# Antibody Fv variants against SUSD2

The target was human Sushi domain-containing protein 2 (SUSD2): RLASAFGDPHFVTFDGTNFTFNGRGEYVLLEAALTDLRVQARAQPGTMSNGTETRGTGLTAVAVQEGNSDVVEVRLANRTGGLEVLLNQEVLSFTEQSWMDLKGMFLSVAAGDRVSIMLASGAGLEVSVQGPFLSVSVLLPEKFLTHTHGLLGTLNNDPTDDFTLHSGRVLPPGTSPQELFLFGANWTVHNASSL

The starting Fv, with its heavy (HC) and light (LC) chains each numbered sequentially: VH: QVTLVESGGGVVQPGRSLRLSCAFSGFSLSTKGIQVGWIRQAPGKGLEWVAEIFNDDEKRYNPALKSRFTISRDNSKNTLYLQMNSLRAEDTAVYFCARDRTWDSSGWAFDIWGQGTTVTVSS VL: DIQMTQSPSFLSASVGDRVSITCKASQGISSYVAWYQQKPGKAPKLLIYDASTLQSGVPDRFSGSGSGTDFTLTISSLQPEDFATYYCQQYQSYPLTFGQGTKLEIK

Structure prediction before any mutation:
Amino acid sequence: RLASAFGDPHFVTFDGTNFTFNGRGEYVLLEAALTDLRVQARAQPGTMSNGTETRGTGLTAVAVQEGNSDVVEVRLANRTGGLEVLLNQEVLSFTEQSWMDLKGMFLSVAAGDRVSIMLASGAGLEVSVQGPFLSVSVLLPEKFLTHTHGLLGTLNNDPTDDFTLHSGRVLPPGTSPQELFLFGANWTVHNASSL
Amino acid sequence: QVTLVESGGGVVQPGRSLRLSCAFSGFSLSTKGIQVGWIRQAPGKGLEWVAEIFNDDEKRYNPALKSRFTISRDNSKNTLYLQMNSLRAEDTAVYFCARDRTWDSSGWAFDIWGQGTTVTVSS
Amino acid sequence: DIQMTQSPSFLSASVGDRVSITCKASQGISSYVAWYQQKPGKAPKLLIYDASTLQSGVPDRFSGSGSGTDFTLTISSLQPEDFATYYCQQYQSYPLTFGQGTKLEIK
Repeated sequence: RLASAFGDPHFVTFDGTNFTFNGRGEYVLLEAALTDLRVQARAQPGTMSNGTETRGTGLTAVAVQEGNSDVVEVRLANRTGGLEVLLNQEVLSFTEQSWMDLKGMFLSVAAGDRVSIMLASGAGLEVSVQGPFLSVSVLLPEKFLTHTHGLLGTLNNDPTDDFTLHSGRVLPPGTSPQELFLFGANWTVHNASSL
Repeated sequence: QVTLVESGGGVVQPGRSLRLSCAFSGFSLSTKGIQVGWIRQAPGKGLEWVAEIFNDDEKRYNPALKSRFTISRDNSKNTLYLQMNSLRAEDTAVYFCARDRTWDSSGWAFDIWGQGTTVTVSS
Repeated sequence: DIQMTQSPSFLSASVGDRVSITCKASQGISSYVAWYQQKPGKAPKLLIYDASTLQSGVPDRFSGSGSGTDFTLTISSLQPEDFATYYCQQYQSYPLTFGQGTKLEIK
């Protein structure tokens, strides 16, 4: 099942719910206890190719860890216009080969502007450049059914509970745009949980 | 009902300072997903963005005004401020405070405006 | 800075007319354009945001179109209360900038 986040940023949950959350900070996109999968993203203003600052926010970095795997972060490369990949906070080089087999995951890079990550569980991420921001897609195998939460929602074939807060409380269908912003802010990453 | 009321305008001499206030009713400045700012309009002229301030106290300024103008807020008084220093004749304008909302994908425009307060800089 | 250039600066029209006002950005701004109406002595009123989305409470005779650099505000059947000055504004990037305005007067 597929979920995505792109633009300023628009989210499409695993069950197909669309929303926008122009947050500023670090947020939980996905947590799945089944495999101890954690995906986090940084949202902030971007820089256009001409050097001007965007007024809106979008995703500029995403980080993933599953169980005791390596921690991989993909972020916009400063001034070079592509992506940087960090392994346990150190920048990787793909000049000799376009792929790496890491602890608990496999990476591949296309043209410096697209990164694919395959996790041991079969979960996958694809990260690409979209203007001043990232576009992120997350693909989960069916074994994750009923096992997800975060901004990308609950994967249970029921979009009505995709706005589940950290506490477990569910915002009802027809929730106002202002209350949806509070849903987004509810999934803020705090220092102790940051990847 | 949300309302914004500016005050603090008046007639001042060039080189002097003035502080404008904007009082908010019907919502709190501490509400997440809200930004507030100042727009001005010289007599017979168009609109010019001055500055805005975010819920997290980040600030953005019109580059032409940044050296002389400071935006700030006091959440306990539910009030937005604009400190204007070293005033010049070209700063003569009606100053509006305005709100935007960022909680939907297209709601970044200034949806609520105050009535404005007039600043006249003349000798 | 992104310059917003409105055309025309002045427009004379009759009640019932279809009128259009254009706004051109000096660089691509996607759909991050708003349109405002301002009557003398009053604050601006938001009409359109995101290039084409009608603000709540605005009559549906107002519409917006365009993307990238070229944007249009259209009033399909002009009413007496529509005589005002209209401004476009980009909000993609800092500094926020407005067009110079279009004054719409009754013929």

Nothing was measured experimentally; all structures and binding effects are computational predictions.

## 1. HC T102N and LC Y94D

The variant with HC T102N and LC Y94D showed poorer predicted binding than the start. LC Y94 had lain against target E53, T54 and R55, sharing a backbone hydrogen bond with E53, while HC T102 had only grazed the target. The candidate could not be placed reliably, so its contacts and the responsible swap remained uncertain.

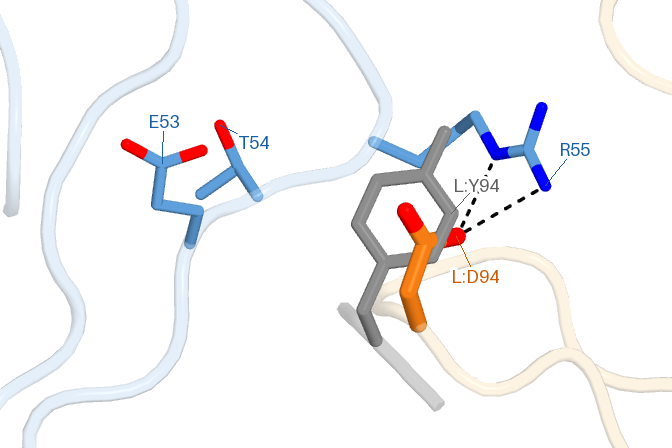
LC Y94D beside target E53, T54 and R55, with the old side chain gray, the new one orange and target residues blue. The close-ups each come from a single predicted structure, whose polar contacts are dashed; some don't hold up in repeat predictions, and the text doesn't count them.

## 2. HC S105K

HC S105K seemed to leave predicted affinity where it was. Serine and lysine at this CDR-H3 position both rested against target T20, and the added charge found no partner. The starting design was retained.

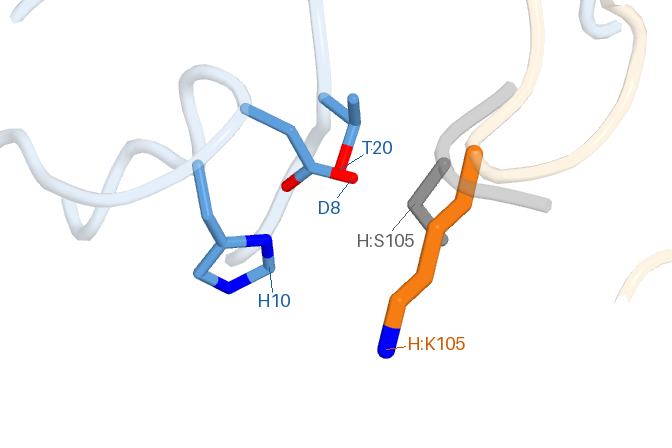
HC S105K with target D8, H10 and T20.

## 3. HC F54E

Modelled binding with HC F54E worsened. In CDR-H2, a ring lying against target R24 gave way to a salt bridge with that arginine, while HC D56 lost its own bridge to it. The swap probably sacrificed aromatic packing merely to exchange one acidic partner for another, and it was dropped.

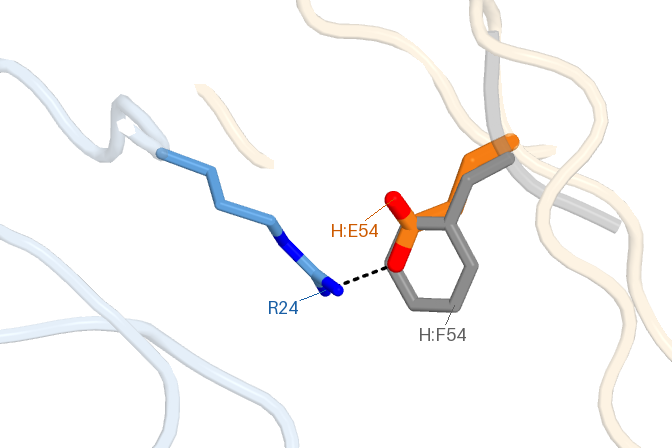
HC F54E beside target R24.

## 4. HC Q35D and HC F54W

On this prediction, HC Q35D with HC F54W made binding stronger. In CDR-H1, HC Q35 had made no stable contact, whereas aspartate formed salt bridges with target R24 and R55. The larger ring of HC W54 stayed against target R24 and also reached P45, although the HC D56 bridge was again lost.

Adding an acid while keeping a ring plausibly suited the arginine, but neither swap was tested alone. Both were carried forward.

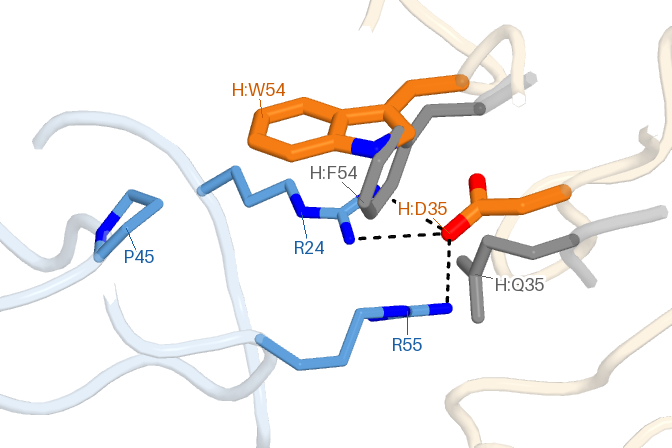
HC F54W and HC Q35D with target R24, P45 and R55.

## 5. HC K32L, HC T102Y and LC Q92H

The candidate with HC K32L, HC T102Y and LC Q92H showed better computed binding. Where threonine had made only glancing contacts, HC Y102 in CDR-H3 settled against target N22, R24 and F181 and hydrogen-bonded to the N22 backbone. HC L32 touched target F181 more lightly than lysine had, and LC H92 preserved a backbone hydrogen bond with target R55.

The tyrosine may have filled underused space, though its contribution was not isolated. All three swaps entered the best design so far.

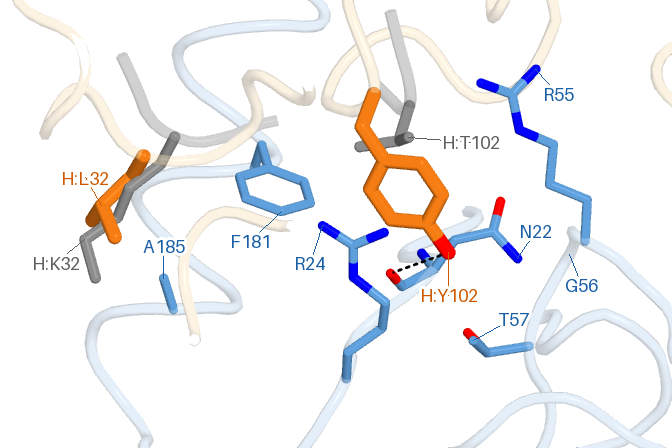
HC T102Y and HC K32L among target N22, R24, R55, F181 and A185.

## 6. HC Y102E and HC W103L

HC Y102E with HC W103L appeared to leave predicted affinity lower. Glutamate hydrogen-bonded to target N22 but gave up the tyrosine's packing against R24 and F181. HC W103 had covered P177, Q178 and F181 on a target helix, whereas leucine only brushed P177. Losing two broad rings probably outweighed the new polar contacts, and neither swap was kept.

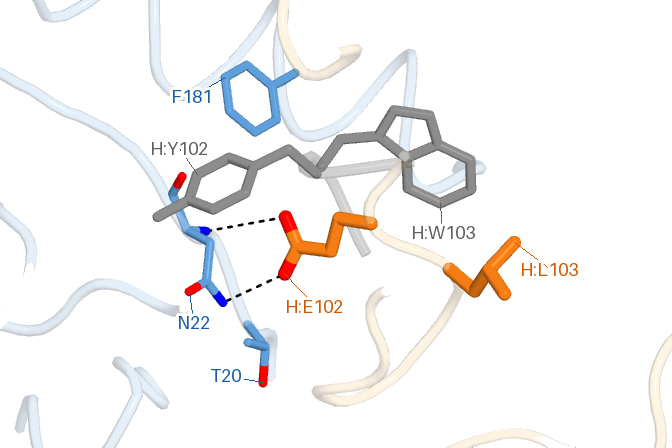
HC Y102E and HC W103L near target T20, N22 and F181, with the old binder overlaid on the new pose.

## 7. HC W103F and LC Q27Y

Predicted binding with HC W103F and LC Q27Y held roughly steady. Phenylalanine covered the same helix residues as tryptophan, suggesting that a smaller ring sufficed. In CDR-L1, LC Y27 traded faint contacts with target N50 and T52 for packing against M48, while HC W108 lost its hold on target R55. The best design so far was unchanged.

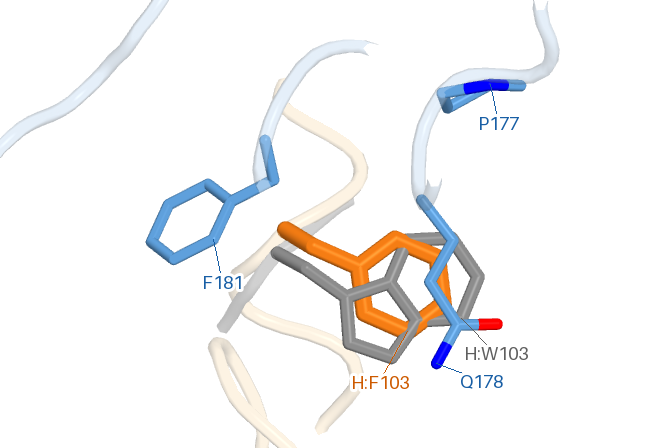
HC W103F with target P177, Q178 and F181.

## 8. HC E52Q and HC W103L

As modelled, HC E52Q with HC W103L made binding far weaker. Neutralizing HC E52 in CDR-H2 reduced its salt bridge with target R55 to a marginal contact. HC L103 retained target F181 but no longer covered P177 or Q178. Either the lost charge or the lost ring could have contributed, and both swaps were discarded.

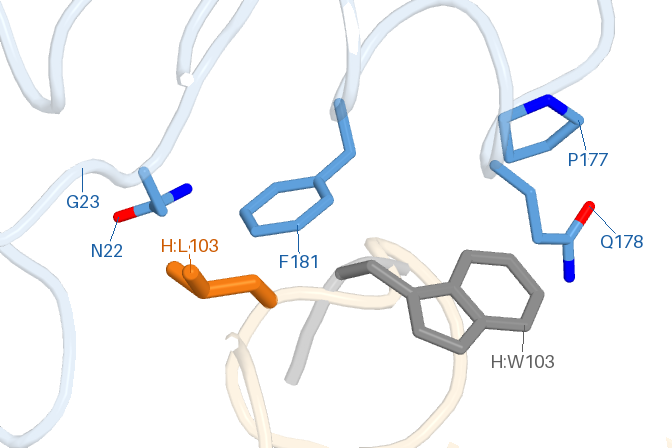
HC W103L with target N22, G23, P177, Q178 and F181.

## 9. HC I34Y and HC W103Y

The HC I34Y and HC W103Y variant showed slightly better predicted binding. HC Y103 maintained aromatic coverage of target P177, Q178 and F181. In CDR-H1, HC Y34 just reached target Q178, where isoleucine had made no lasting contact. Gains and losses elsewhere left the small benefit without a clear explanation. Both swaps were carried forward.

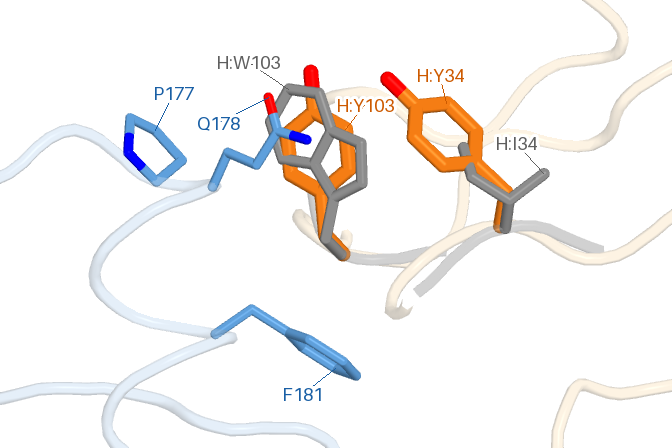
HC W103Y and HC I34Y beside target P177, Q178 and F181.

## 10. HC N55W and LC Y94H

HC N55W with LC Y94H seemed to leave computed affinity far lower. In CDR-H2, asparagine had skimmed target R24, while tryptophan lay against F181. LC H94 kept the backbone bond to target E53 but lost the tyrosine's packing against E53 and R55.

HC D35 also lost its bridge to target R24, and HC W54 its contact with target P45. The bulky tryptophan may have disturbed its neighbors, but the two swaps could not be separated. Neither was kept.

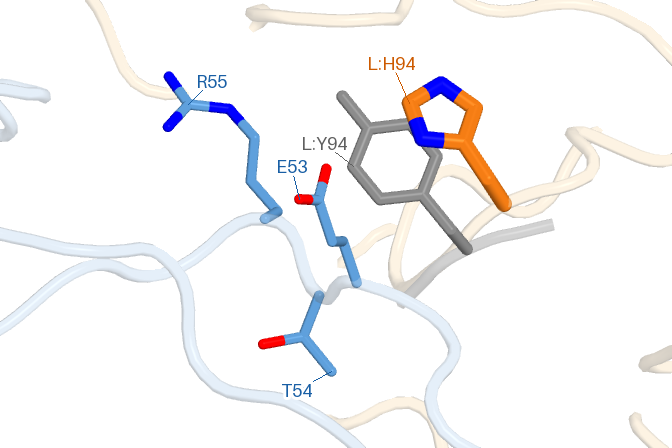
LC Y94H with target E53, T54 and R55.

## 11. HC N55Y and LC Y91L

Predicted binding with HC N55Y and LC Y91L improved. HC Y55 spanned target R24 and F181, which neither asparagine nor tryptophan had done. In CDR-L3, LC L91 sat against target R55, which tyrosine had only grazed, and the HC R101 backbone gained a hydrogen bond to that arginine. A closer fit around both arginines was a plausible cause, and the pair joined the best design so far.

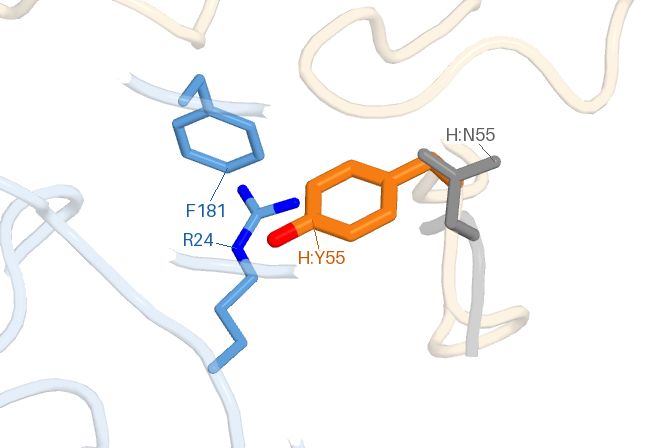
HC N55Y with target R24 and F181.

## 12. HC D104M and LC Y94Q

On this prediction, HC D104M with LC Y94Q made little difference to binding. Methionine gave up the aspartate's contact with target P177. LC Q94 kept the backbone bond to target E53 but lost packing against R55, so that packing appeared dispensable here. New salt bridges from HC D35 and HC E52 to target R55 may have compensated. The swaps were not adopted.

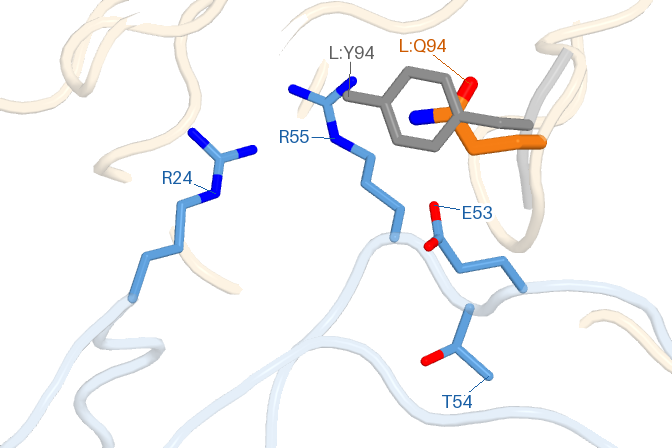
LC Y94Q with target R24, E53, T54 and R55.

## 13. HC W108K and LC S93I

The HC W108K and LC S93I candidate showed essentially unchanged modelled binding. In CDR-H3, tryptophan had rested against target R55 and G56. Lysine still lay along target R55 and hydrogen-bonded to N22, perhaps offsetting the repulsion between like charges. LC I93 replaced several faint serine contacts with packing against target T52. The best design so far stood.

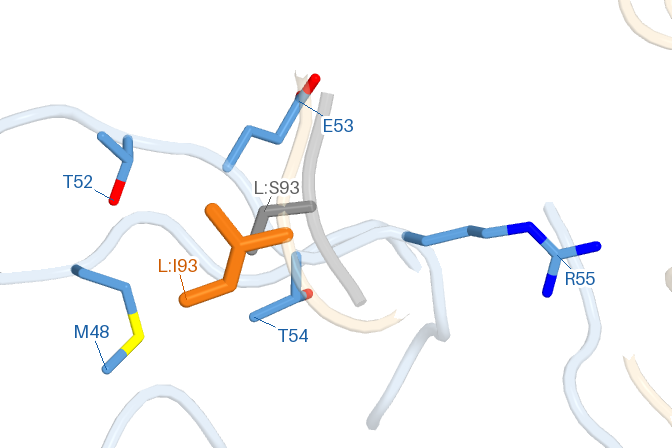
LC S93I with target M48, T52, E53, T54 and R55.

## 14. HC W54Y and HC W108L

HC W54Y with HC W108L appeared to leave predicted affinity much lower. HC Y54 stayed against target R24 and hydrogen-bonded to it, but no longer reached P45. HC L108 made only fleeting contact with target N22 and R55, and HC D35 switched its bridge from target R24 to R55. Shrinking both tryptophans probably loosened the fit, and neither swap was kept.

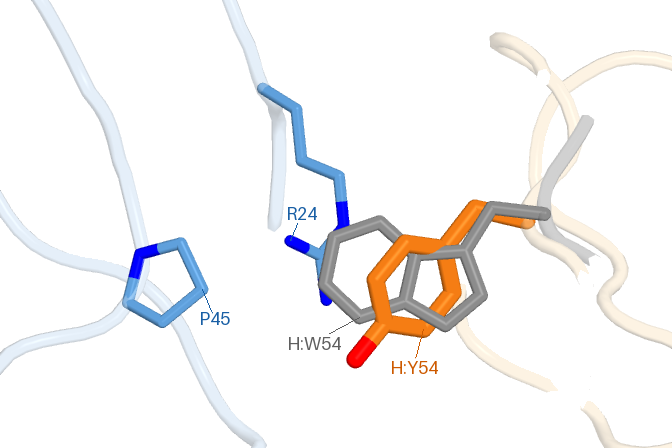
HC W54Y beside target R24 and P45.

## The overall best design

Candidate 11 ranked highest, with far better predicted binding than the start. It carried HC K32L, I34Y, Q35D, F54W, N55Y, T102Y and W103Y, plus LC Y91L and Q92H.

Its sequence: VH: QVTLVESGGGVVQPGRSLRLSCAFSGFSLSTLGYDVGWIRQAPGKGLEWVAEIWYDDEKRYNPALKSRFTISRDNSKNTLYLQMNSLRAEDTAVYFCARDRYYDSSGWAFDIWGQGTTVTVSS VL: DIQMTQSPSFLSASVGDRVSITCKASQGISSYVAWYQQKPGKAPKLLIYDASTLQSGVPDRFSGSGSGTDFTLTISSLQPEDFATYYCQQLHSYPLTFGQGTKLEIK

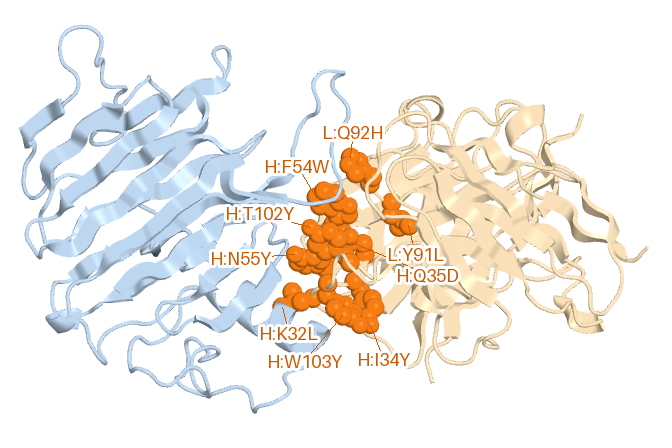
The final complex, with the target pale blue, the binder pale orange and side chains that differ from the start as orange spheres.

## What SUSD2 wants from a binder

The predictions favored surrounding target R24 and R55 with both acids and broad packing surfaces. Target R24 paired with HC D35 and D56 and lay against HC W54, Y55 and Y102. Target R55 paired with HC D100 and was flanked by HC Y102, HC W108, LC L91 and LC Y94. HC R60 bridged to target E53, while LC positions 92 and 94 held that loop through backbone bonds.

Against the target helix, the models favored an aromatic side chain at HC 103, where tryptophan, phenylalanine and tyrosine all covered the same patch, with HC L32 packing alongside.

They disfavored replacing the HC 54 ring with glutamate. Other warnings came only from paired swaps: leucine at HC 103 or 108, glutamine at HC 52, tyrosine at HC 54, tryptophan at HC 55, asparagine or glutamate at HC 102, and aspartate or histidine at LC 94.